Side-chain replacements in a minibinder against a Bacillota PC4 domain protein

The binder covers a surface made of the target's N-terminal segment, several strands with their adjoining loops, and the beginning of a helix. The target is a transcriptional coactivator p15 (PC4) C-terminal domain-containing protein from Bacillota, and the binder has 79 residues, forming a short strand and three helices. All structures and binding outcomes here are computed predictions, not laboratory measurements.

Target sequence: MAEIKYEIIEKIAVLSEKGNWTKEFNKVSWNNRPAKFDLRDWNHEEGKMGKGVTLSDEEARILKEALDKTL

Starting binder: GYLRLSPRMARVVDKVDAIAYRVVRRLGGTSARARFKYVTEIWRRVDRLIAGLNLSESELSDVWAAVDAGIAEYEEELQ

Modelled complex:
């Protein structure tokens, strides 16, 4: 595998910033596959990404319910 | 956007891809509980794979993306 393609299909929220890095919640497509919810740090100026967590639709719904109960 | 891989990193990423394929086929299912199991197992195996490779931050970014790309590819086959 000589490259990995990614595309932010939907920008949903910027959760926080520190310097040139933003913590974002987006929908991201990897290698043209259907987009997944994605929580990840980004440096858009330098075209860099941090380690992220992807979520299925079901996982995101569960997270939403959990946040509703805790917040 | 694209992550262009060096020949060394292309070989590492091929191993990451193989891990993702094998784990999703063995543990795959469509529920959030199933996904938690195979995603966690993939990361556990990938951590062991890269232990001692002394990867740079840029090279680790390639590994992180490869895991997510592999999961996206092989969990699509579960549908």
């Amino acid at each position: 595998m000589a490259e990995i393609k990614y595309e932010i299909i939907e920008k949903i929220a910027v959760l926080s910033e520190k310097g040139n890095w933003t913590k974002e919640f987006n929908k991201v497509s990897w290698n043209n596959r259907p987009a997944k919810f994605d929580l990840r740090d980004w440096n858009h100026e330098e075209g860099k990404m941090g380690k992220g967590v992807t979520l299925s639709d079901e996982e995101a719904r569960i997270l939403k319910e959990a946040l509703d109960k805790t917040l | 956007g694209y992550l262009r891989l060096s020949p060394r990193m292309a070989r590492v990423v091929d191993k990451v891809d193989a891990i993702a394929y094998r784990v999703v086929r063995r543990l795959g299912g469509t529920s959030a509980r199933a996904r938690f199991k195979y995603v966690t197992e993939i990361w556990r195996r990938v951590d062991r794979l890269i232990a001692g490779l002394n990867l740079s931050e840029s090279e680790l970014s390639d590994v992180w993306a490869a895991v997510d790309a592999g999961i996206a590819e092989y969990e699509e086959e579960l549908q």

Each design is made from, and compared with, the best one so far, called the parent. Replacements are always in the binder.

1. Is Y2D + D62W + W64T neutral for predicted binding? Result: No, it is strongly detrimental. In the parent, Y2 on the strand lies against target E3 and K5, while in helix 3, W64 covers target G50 and K51 and D62 grazes target I4. The variant cannot be placed reliably on the target. Losing the aromatic surfaces at positions 2 and 64 may matter, but no single replacement can be blamed.

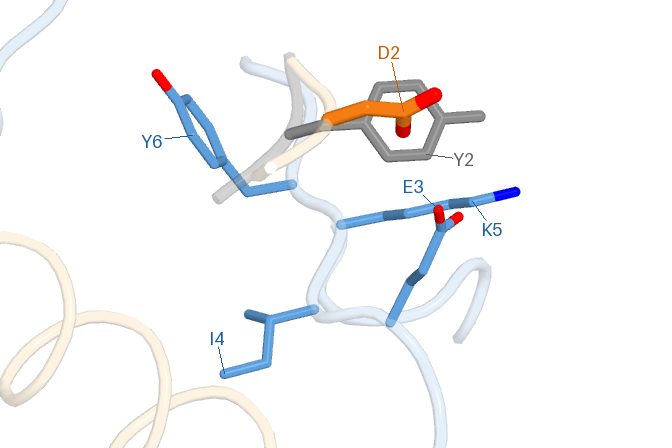
Y2D beside target E3, I4, K5 and Y6, with the old side chain gray, the new one orange and target residues blue. Throughout, dashed lines are the polar contacts of just the one model drawn; the description keeps to bonds found in a majority of the models.

2. Up, down or flat: predicted binding after V13A? Result: Up, and this design becomes the parent. Both valine and alanine at this helix 1 position touch target M1, and binder L5 now also reaches target I4. The smaller side chain may let the target's N-terminus settle more closely against the binder.

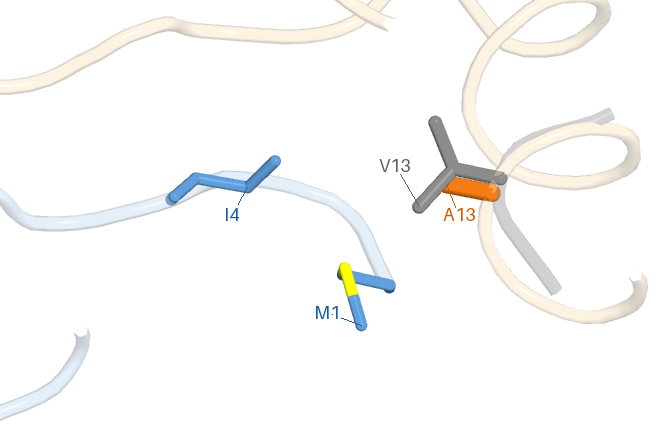
V13A with target M1 and I4.

3. Is the E76P variant predicted to bind more strongly than the parent, or more weakly? Result: Neither; it is about equivalent and is not kept. E76 in helix 3 forms a salt bridge with target R33 and touches target P34, whereas proline makes no lasting contact. Binder E73 also loses its bridge to R33, but binder E77 gains one, which may compensate.

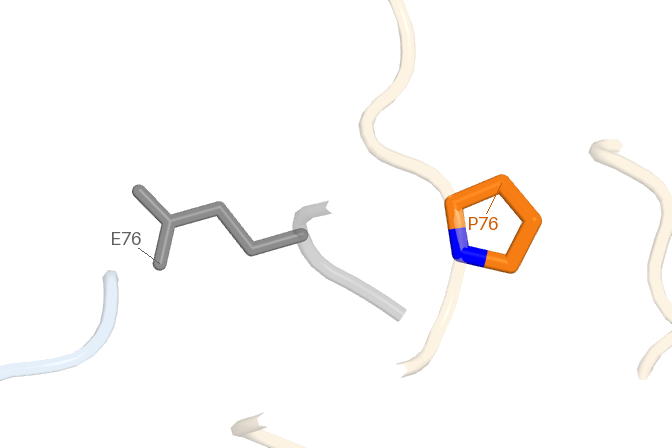
E76P, with the old binder laid onto the new pose and no target residue near enough to draw.

4. Does E75W leave predicted binding unchanged? Result: No, it is strongly detrimental. E75 in helix 3 pairs with the positive charge of target K36, while the uncharged tryptophan finds no steady partner. Binder E76 switches from target R33 to K36, and binder R35 loses contact with target L55. A neighboring acid apparently cannot make up for the change.

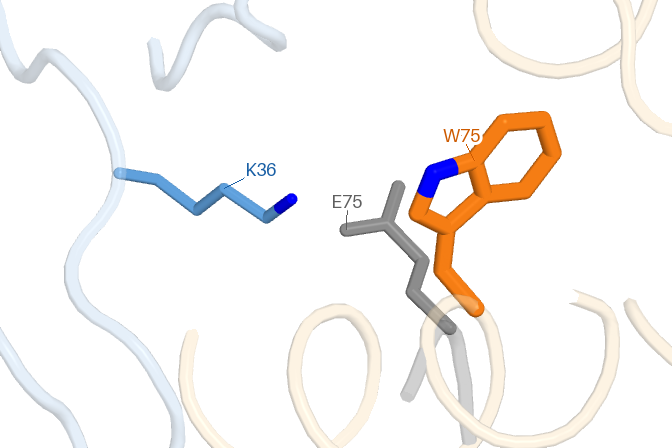
E75W with target K36.

5. Does modelled binding rise, fall or stay flat after R4I? Result: It stays flat, and the parent is retained. R4 on the binder's strand forms a salt bridge with target E3, while isoleucine only brushes target A2 and E3. The bridge from binder E76 to target R33 also goes, suggesting that neither pairing is essential.

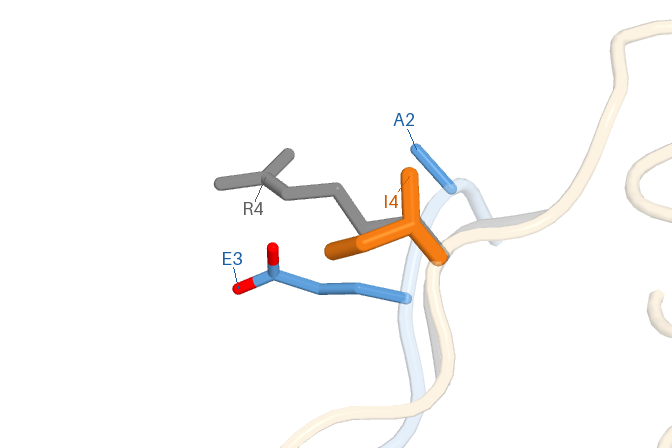
R4I with target A2 and E3.

6. Which better describes the D62E variant in the prediction: stronger than the parent, or weaker? Result: Neither; it binds equivalently and is set aside. Either acid only grazes target I4, so lengthening the side chain preserves the charge and adds no contact.

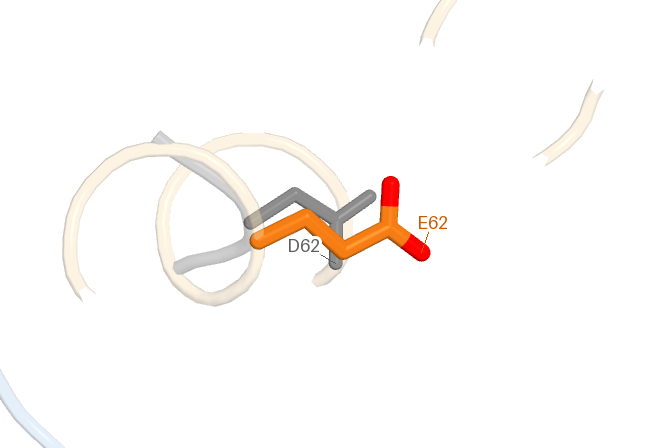
D62E, with no target residue near enough to draw.

7. Is Y2V + K37R + W43H neutral as far as computed binding goes? Result: No, it is beneficial, and all three replacements carry forward. On the strand, V2 keeps tyrosine's contact with target E3 but not with K5. In helix 2, H43 rests against target K51 as tryptophan does, and position 37 has no lasting target contact with either side chain. These contacts do not explain the gain, and no replacement can be credited alone.

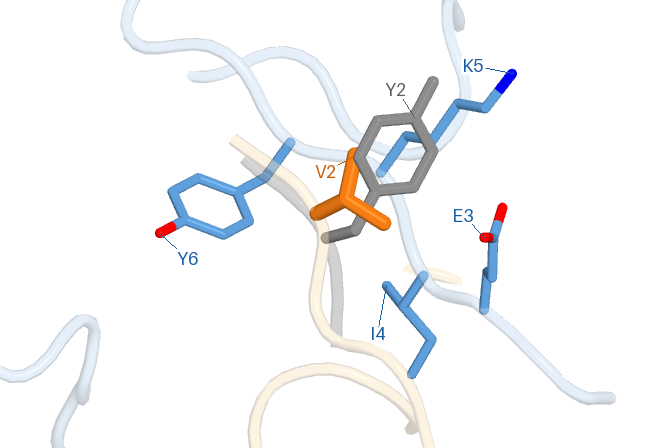
Y2V with target E3, I4, K5 and Y6.

8. Up, down or flat: expected binding after A10I? Result: Flat, so alanine stays. A10 in helix 1 scarcely reaches target M1, while isoleucine sits against both M1 and A2 of the target. Extra nonpolar contact at this chain end seems to add little.

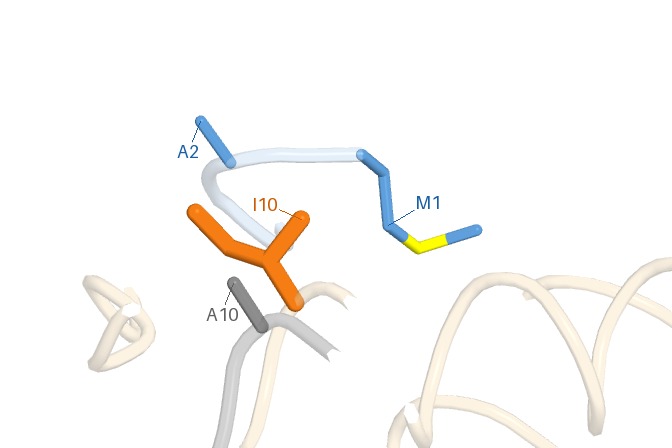
A10I with target M1 and A2.

9. Is the A69I variant modelled as a stronger binder than the parent, or a weaker one? Result: A weaker one. A69 in helix 3 lightly touches target I4, W30 and N31, and isoleucine presses more fully against them. Although other contacts appear too, binder A65 loses its contact with target W30. The bulky, branched side chain may prop the helix away from its preferred seat.

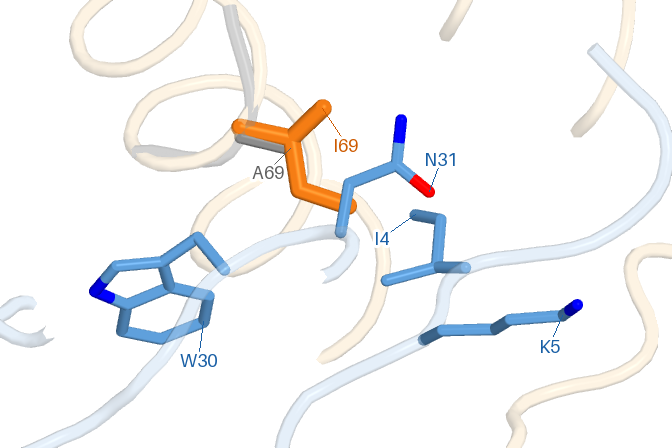
A69I with target I4, K5, W30 and N31.

10. Is L3K + R35F + A66L a neutral change for predicted binding? Result: No, it is strongly detrimental, leaving no reliable bound arrangement. In the parent, L3 pairs its backbone with target I4 and leans on target Y6. Binder R35 in helix 2 hydrogen-bonds to target T54 and forms a salt bridge with target E59, while A66 in helix 3 skims target I4. Phenylalanine cannot reproduce arginine's polar bonds, but the added charge at position 3 or bulk at 66 could also contribute.

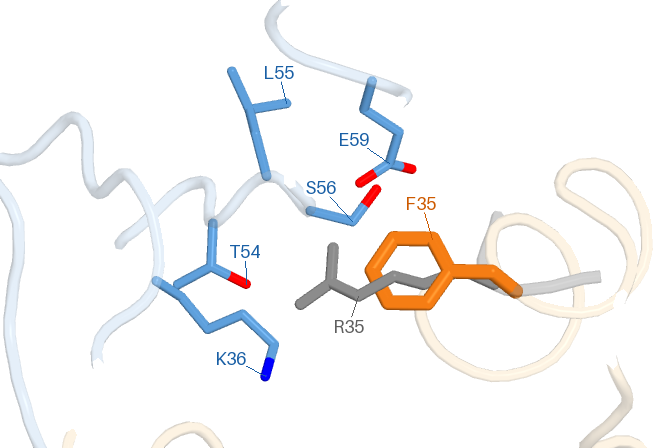
R35F, with the variant laid onto the earlier design's pose, beside target K36, T54, L55, S56 and E59.

11. Does computed binding go up, go down or stay flat with A65M? Result: Down, by a large margin. A65 in helix 3 nestles against target I4, W30 and M49. Methionine keeps these neighbors and reaches target Y6, but binder L3 loses contact with that tyrosine, and binder E76 loses its bridge to target R33. The patch is hydrophobic, yet it appears to have room for only a small side chain.

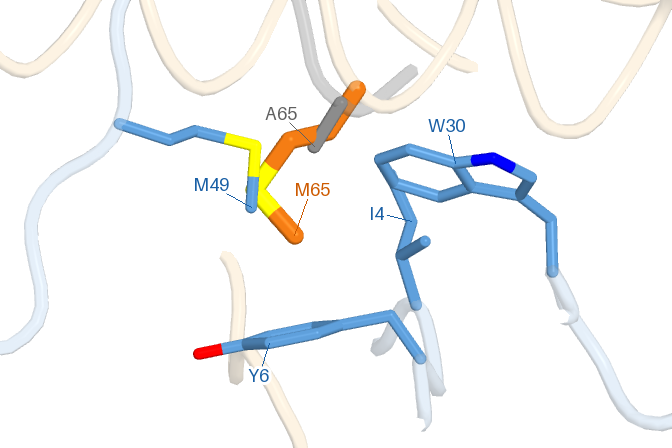
A65M with target I4, Y6, W30 and M49.

12. Stronger or weaker than the parent: what is predicted for V2L + A13I + R35T? Result: Far weaker. In the parent, V2 touches target E3, A13 touches target M1, and R35 engages target T54, L55 and E59. The variant has no dependable placement from which to read contacts. Threonine probably lacks the reach and charge needed at position 35, though this design cannot separate the replacements.

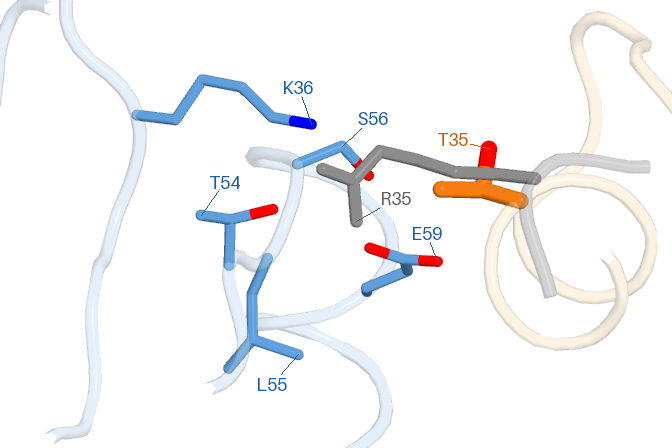
R35T with target K36, T54, L55, S56 and E59.

13. Is R35M neutral for modelled binding? Result: No, it is detrimental. Arginine hydrogen-bonds to the backbone and side chain of target T54, lies against target L55 and pairs with target E59. Methionine merely brushes target K36, T54 and E59, and contacts elsewhere lapse, including binder L5 with target I4. A long side chain alone seems insufficient without arginine's charged, hydrogen-bonding tip.

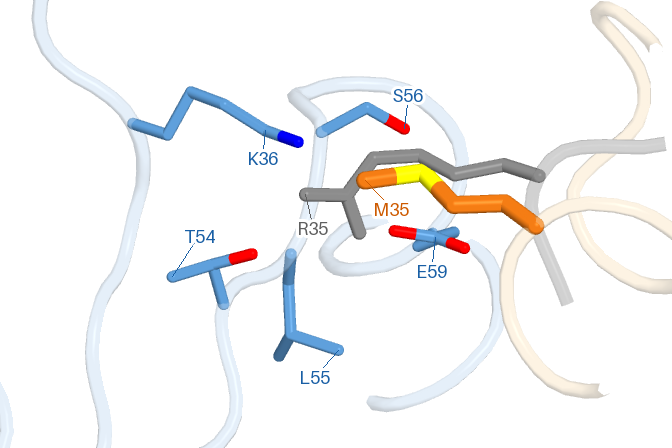
R35M with target K36, T54, L55, S56 and E59.

14. Up, down or flat: predicted binding after D62V? Result: Up, making this the new parent. Valine, like aspartate, only grazes target I4, while binder L5 gains contact with target E3. Since glutamate here is neutral, removing a charge near the nonpolar I4 may be what helps, although the direct contacts do not show why.

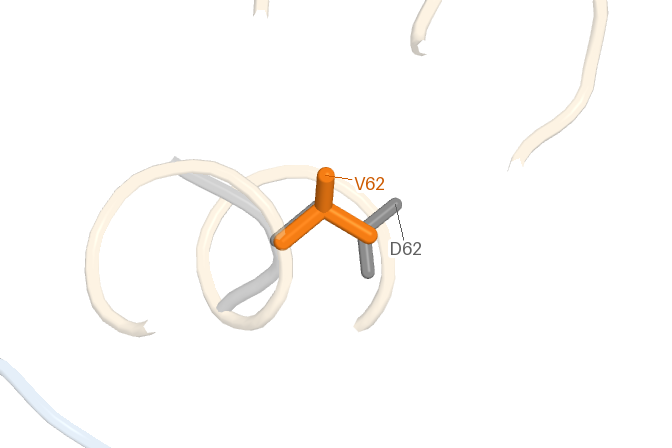
D62V, with no target residue close enough to show.

15. Is the A13I variant expected to bind more strongly than the parent, or more weakly? Result: More weakly. Alanine touches target M1, whereas isoleucine holds no steady contact. Binder D14 loses its hydrogen bond to the M1 backbone, and binder L5 loses its packing against target E3 and I4. Together with V13A, this suggests that branched side chains here crowd the target's N-terminus out of place.

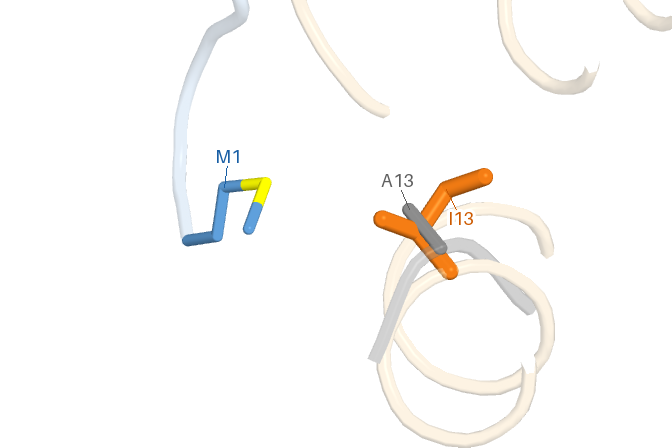
A13I with target M1.

16. Is G1Q neutral as far as predicted binding goes? Result: Yes, and glycine is retained. Both residues make a backbone hydrogen bond to target Y6 at the start of the binder's strand. Glutamine also rests against that tyrosine without evident benefit, consistent with a position that works mainly through its backbone.

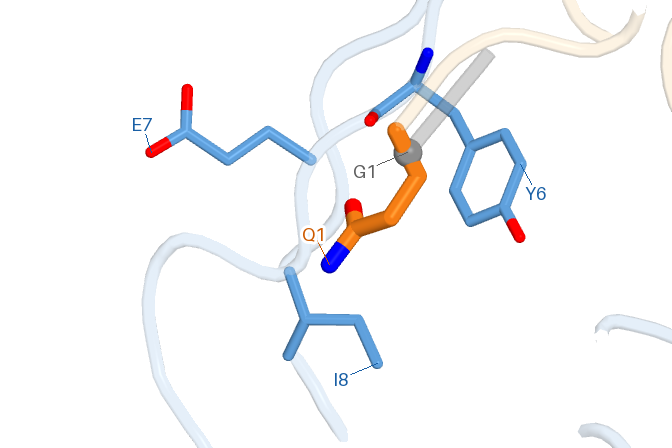
G1Q with target Y6, E7 and I8.

17. Does predicted binding rise, fall or stay flat when E75W is made in the current parent? Result: It falls, though less sharply than in design 4. The salt bridge to target K36 gives way to a glancing contact. Binder A32 also loses its hydrogen bond and packing with target E58, and binder R35 loses contact with target L55. A setback in both parents suggests that this site prefers a complementary charge to aromatic bulk.

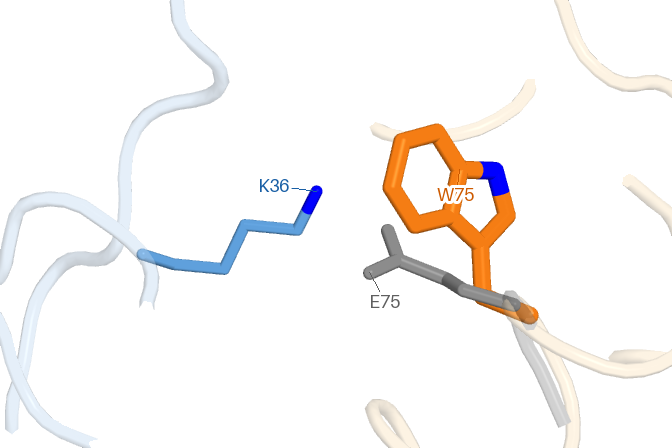
E75W beside target K36.

The best overall is design 14, which carries Y2V + V13A + K37R + W43H + D62V. It is predicted to bind far better than the starting design, with a confidently modelled interface.

Final binder: GVLRLSPRMARVADKVDAIAYRVVRRLGGTSARARFRYVTEIHRRVDRLIAGLNLSESELSVVWAAVDAGIAEYEEELQ

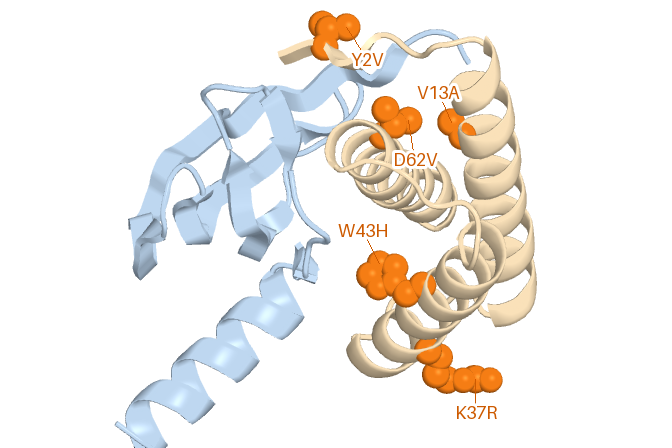
The whole final complex, with the target pale blue, the binder pale orange and side chains that differ from the start as orange spheres.

What does this target want from a binder? The predictions favor a short extended segment whose positions 1, 3 and 5 pair with the backbone of target Y6, I4 and A2, with leucines at 3 and 5 adding nonpolar contact. They favor alanine at binder position 13, beside target M1, and at 65 and 69, facing target I4 and W30. Valine is preferred to an acid at 62. Binder W64 covers target G50 and K51, though its contribution is never isolated.

Around this core, the predictions favor arginine at binder position 35 for target T54 and E59, and glutamate at 75 for target K36. Binder D68 and E73 add salt bridges to target R40 and R33, while those from binder R4 and E76 appear dispensable. The changes to avoid are added bulk at 13, 65 or 69 and nonpolar replacements at 35 or 75. A larger side chain can touch more of this target and still lower predicted binding.